# Designing a minibinder against a sulfotransferase family protein

The target is a sulfotransferase family protein from Alphaproteobacteria, possibly a single domain of it. Its site spans helices and loops, mixing charged and polar side chains with hydrophobic patches.

Target sequence: MSENVNTGLRVLNFPAEEAQKKEFTIVVSGLGRSGTTMISKLLTAGGIHMGVSKADVIHEDVGISNLVETDQAERLKAEVQRRNERWSVWGFKRPLIVRKHQLLSATLRNPRYIIIFRDPLAVAMRNTLSLGFTIAQGLEIYSQQMVDVTRFVLESDRPKLLLSYEKVIDNPKASIATIREFASIPAEKQDAMVSVVRPNDSEYLSAVVRKK

Starting binder, 74 residues: SLADKGFDGKFMIIDRYGLTSAAVAKHPELADLVERYDKVFFKWMDSDDDEELTDELTDQLEDLEKDIIDFIDR

All structures here, and all verdicts on binding, are computed rather than measured.

At the start, the binder's first helix forms salt bridges from D15 and R16 to target R99 and E69, respectively. The next stretch rests against target L131 and F133, the third helix covers target N66, L67 and T70, and the fourth pairs charges with target R33, K54 and R94. Each variant is made from the best design so far, called the parent.

## M45V

Q: Is M45V an upgrade over the parent for binding?

A: Yes, it's a predicted upgrade. In the third helix, methionine lies against target T70, whereas valine only grazes target R75. A shorter side chain may fit more comfortably, though the contacts do not explain the gain. V45 is carried forward.

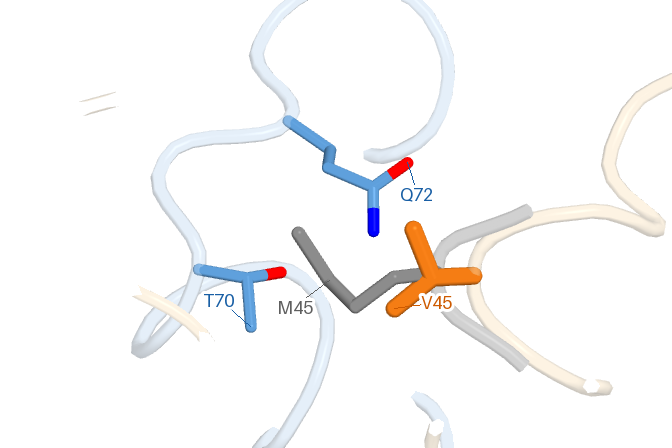
M45V near target T70 and Q72, with the old side chain gray, the new one orange and target residues blue. These views use one predicted model apiece and draw its polar contacts as dashes; the description keeps to bonds found in a majority of the models.

## F7M, L61F and I72L

Q: Do F7M, L61F and I72L together help or hurt?

A: Neither, by prediction. Binder loop position 7 loses its contact with target T70, while the larger F61 in the fourth helix settles against target V62 and N66. L72 keeps isoleucine's contacts with target S130 and L131. Gain and loss may cancel, and the parent stays.

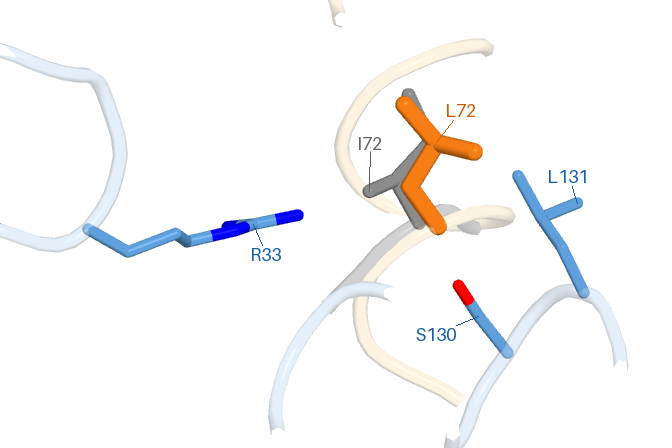
I72L beside target R33, S130 and L131.

## L19H and E65L

Q: Which direction does binding move with L19H and E65L?

A: Downward in the model, with no reliable placement of the binder. In the parent, loop residue L19 rests on target L131, and E65 forms a salt bridge with target R94. Histidine makes the first position more polar, and leucine removes the second's charge. Either could be responsible, and neither is kept.

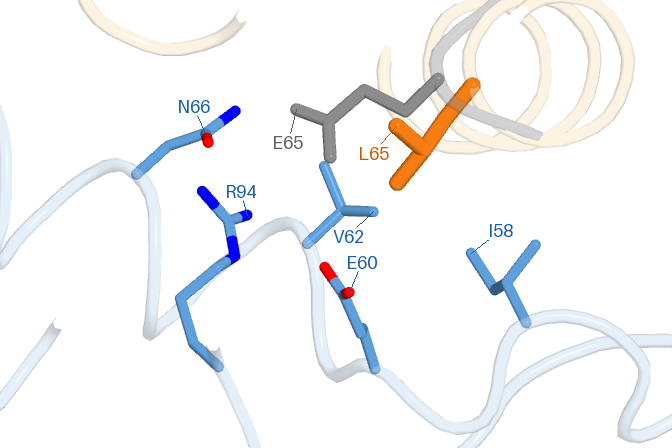
E65L among target I58, E60, V62, N66 and R94.

## L19A and H27T

Q: Should we expect L19A and H27T to leave binding intact, or change it?

A: Expect a large change for the worse. Both parent loop residues engage target L131, L19 by packing and H27 by a hydrogen bond to its backbone. Shorter side chains may leave that patch uncovered, but the variant's position is too uncertain to tell. The parent stays.

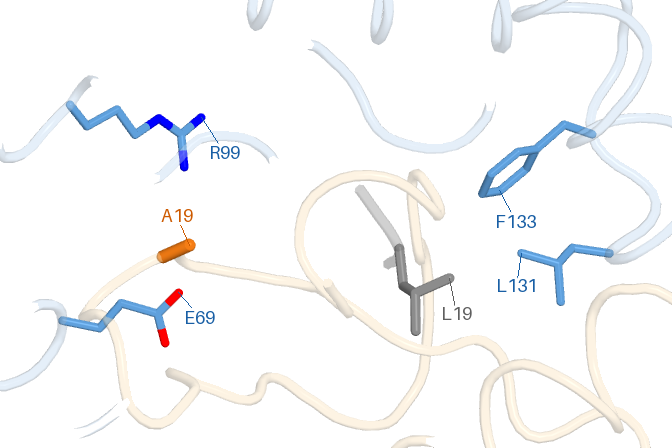
L19A, laid onto the parent's pose, with target E69, R99, L131 and F133.

## D48E

Q: Is D48E an upgrade over the parent?

A: Yes, it's a computed upgrade. This binder loop residue lies against target R75 before and after. Glutamate's extra reach may place its negative charge better near the arginine, although no new salt bridge appears. E48 joins the parent.

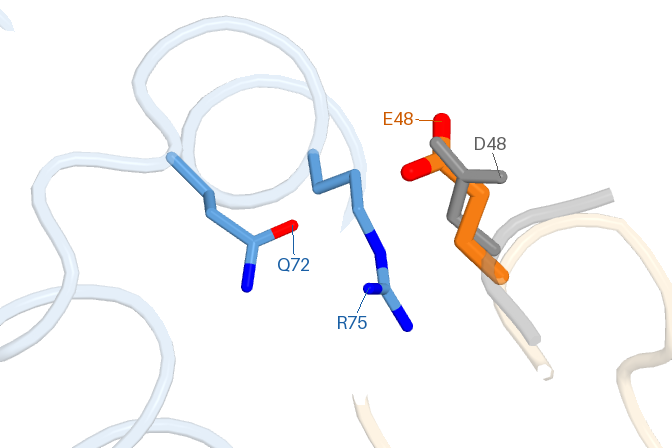
D48E beside target Q72 and R75.

## H27L

Q: Does H27L help or hurt?

A: It hurts predicted binding. Histidine only brushes target S130 and L131 in this parent, while leucine packs against L131. The closer hydrophobic contact does not pay, perhaps because the binder's loop is better served by a polar ring. H27 stays.

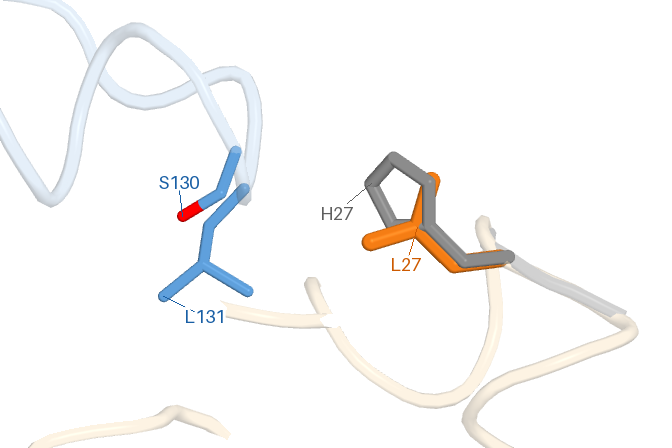
H27L beside target S130 and L131.

## F7Y and K66N

Q: Which way does binding move with F7Y and K66N?

A: Upward, by prediction. Tyrosine keeps the ring against target T70 and adds a hydrogen bond to target D71, as its hydroxyl allows. In the fourth helix, asparagine gives up lysine's salt bridge to target D56 and only skims target A55 and I58. The new bond is a plausible cause, but neither substitution is tested alone. Both are carried forward.

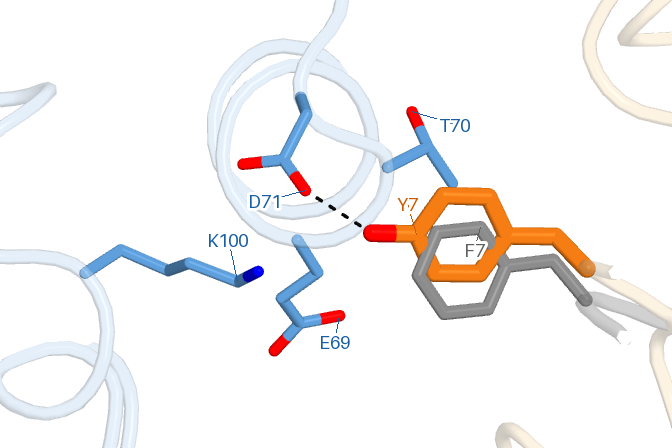
F7Y with target E69, T70, D71 and K100.

## H27L, K39E and F42L

Q: Should we expect H27L, K39E and F42L to preserve binding, or change it?

A: Expect a change for the worse. Binder position 27 touches target L131 with either side chain, and third-helix positions 39 and 42 have no lasting target contact before or after. H27L is unfavorable alone and may account for the decline, though its companions could contribute. None is kept.

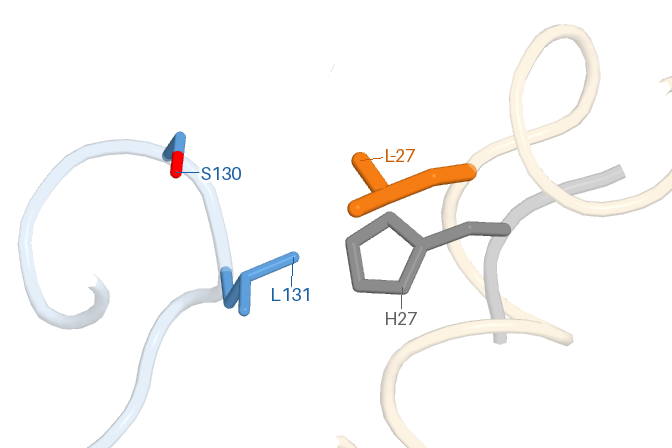
H27L near target S130 and L131.

## K5R, A22E and D49G

Q: Are K5R, A22E and D49G an upgrade over the parent?

A: Yes, a modelled upgrade. Arginine grazes target T70 as well as the D71 that lysine brushed, while binder positions 22 and 49 hold no steady contact. Hydrogen bonds appear elsewhere, from the binder's Y17 backbone to target N127, and from its S47 and W44 backbone to target R75. Flexible G49 might let the neighboring helix end settle, but no single substitution can be credited. All three are kept.

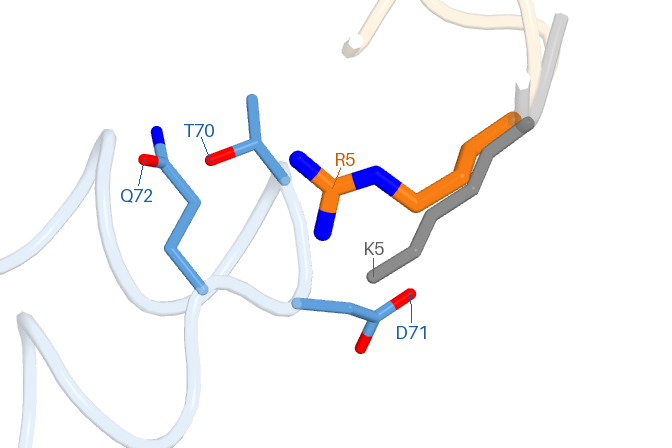
K5R near target T70, D71 and Q72.

## L2A and H27L

Q: Do L2A and H27L help or hurt?

A: They hurt, by prediction. Alanine loses the packing that binder loop residue L2 makes on target T70 and Q72, while position 27 remains on target L131. Backbone hydrogen bonds to target N127 also vanish, as does binder W44's to target R75. Trimming L2 may add to the cost of H27L. The parent stays.

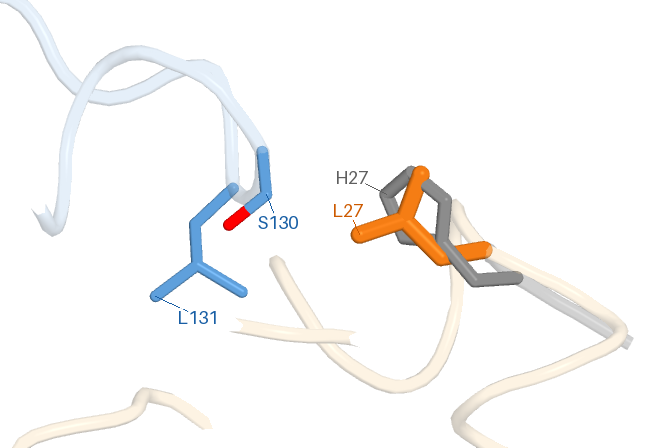
H27L with target S130 and L131.

## L19R

Q: Which direction does binding move with L19R?

A: Sharply downward in the model. Leucine sits lightly by target N127, L131 and F133. Arginine reaches target F133, Q137 and I141 and forms a salt bridge with target E140. However, the binder shifts, its L2 leaves target T70, and its Y7 loses hydrogen bonds to target D71 and K100. The new contacts seem to come at the expense of the overall fit, so L19 stays.

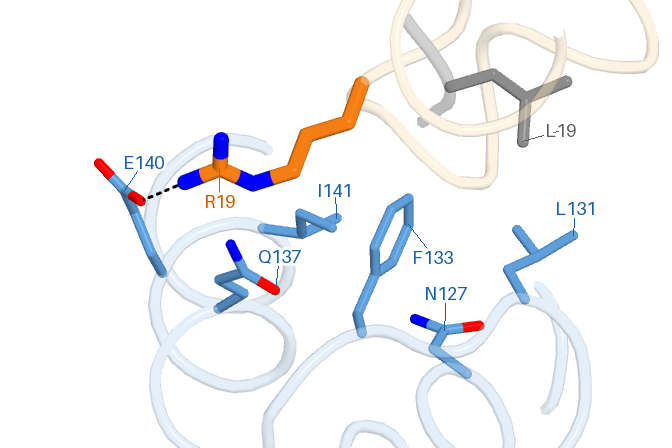
L19R among target N127, L131, F133, Q137, E140 and I141.

## D70A

Q: Should we expect D70A to leave binding intact, or change it?

A: Expect it to stay about intact. This fourth-helix aspartate only brushes target V57, and alanine makes no lasting contact. Backbone hydrogen bonds to target N127 disappear without evident cost, suggesting they are not decisive. The parent is unchanged.

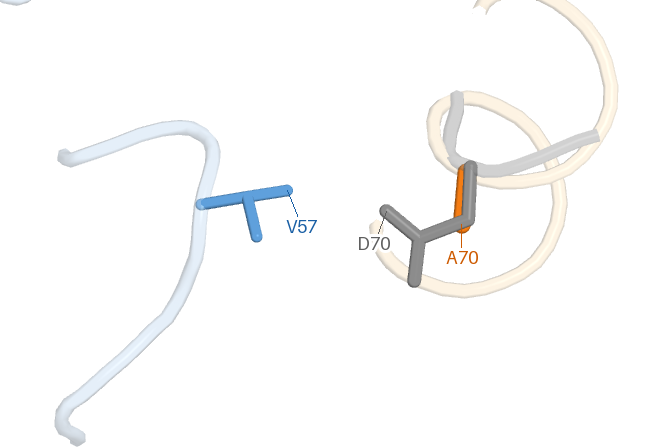
D70A near target V57.

## K39E, K43A and D67A

Q: Are K39E, K43A and D67A an upgrade over the parent?

A: No, they're a large predicted downgrade. None of these helical positions steadily touches the target, before or after. Yet binder L2, W44 and I72 lose contacts with target T70, R75 and R126, respectively. Altered charges may disturb the binder's own helices, but the contacts give no direct explanation. None is kept.

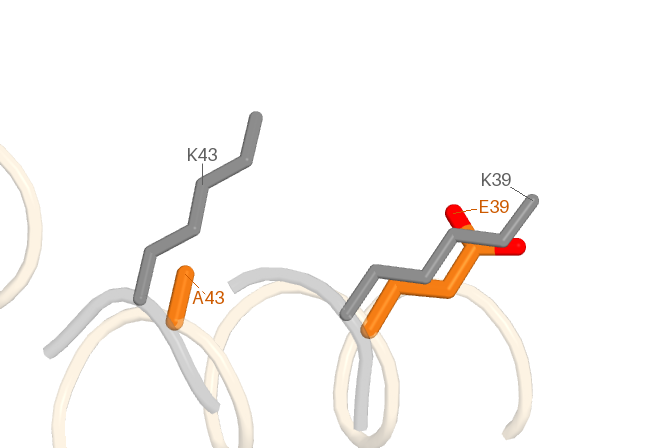
K39E and K43A, with no target residue close enough to draw.

## L2A and M12L

Q: Do L2A and M12L help or hurt?

A: They hurt computed binding. Alanine again gives up target T70 and Q72. In the first helix, methionine lies against target E69 and T70, which the shorter, branched leucine scarcely reaches. Both thin the packing around target T70, so either may be responsible. The parent stays.

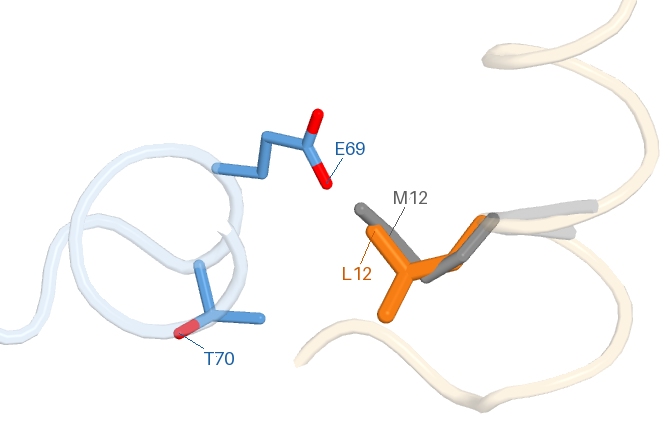
M12L beside target E69 and T70.

## D67A

Q: Which way does binding move with D67A alone?

A: Downward, by prediction. Neither side chain holds a target contact, but nearby binder F71 and I72 lose their packing on target L131 and R126. The aspartate may help position the fourth helix. The decline is smaller than with K39E and K43A included, suggesting that one or both add harm. D67 stays.

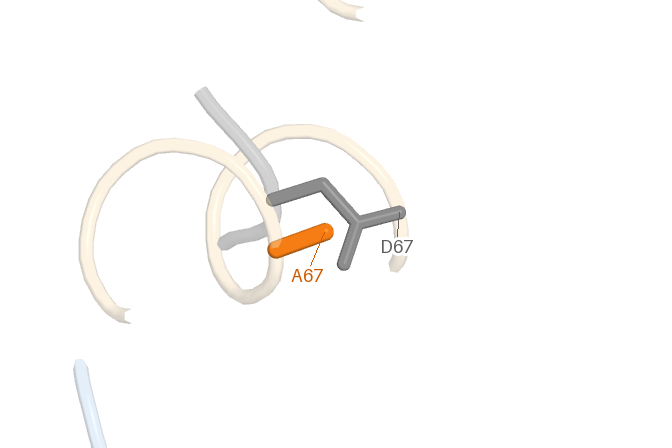
D67A, with no target residue close enough to draw.

## The resulting design

The best design carries K5R, F7Y, A22E, M45V, D48E, D49G and K66N. It is predicted to bind far better than the start, with a confidently modelled interface.

Final sequence: SLADRGYDGKFMIIDRYGLTSEAVAKHPELADLVERYDKVFFKWVDSEGDEELTDELTDQLEDLENDIIDFIDR

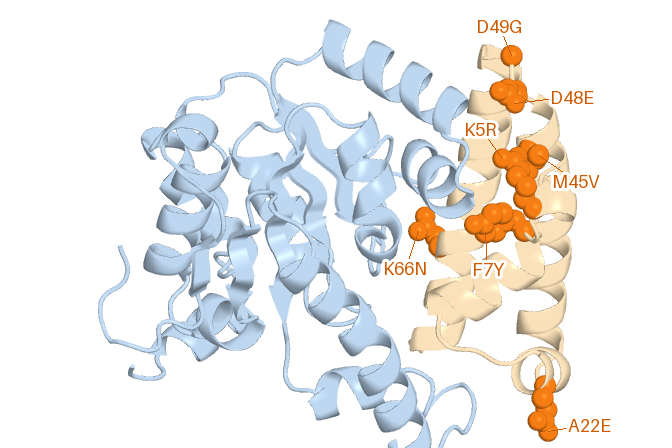
The whole final complex, with the target pale blue, the binder pale orange and side chains that differ from the start as orange spheres.

## What this target wants

Around target T70, the predictions favor hydrophobic cover from binder L2, M12 and F41, together with Y7, whose hydroxyl can bond to target D71 and K100. Near target R75, they favor a compact valine at binder position 45 and a longer acid at 48, alongside aromatic W44 and hydrogen-bonding S47. By target L131 and F133, they favor keeping binder L19 and H27.

Complementary charges complete the modelled interface: binder D15, E51, D63 and E65 pair with target R99, R82, K54 and R94, respectively, binder D73 with target R33 and R126, and binder R16 with target E69. None of these pairs is tested in isolation.

On the binder, the predictions discourage arginine at 19, leucine at 27, alanine at 67, and combinations that trim L2. They favor preserving the whole fit, since an added contact can accompany a worse design, and a residue that makes no target contact can still matter.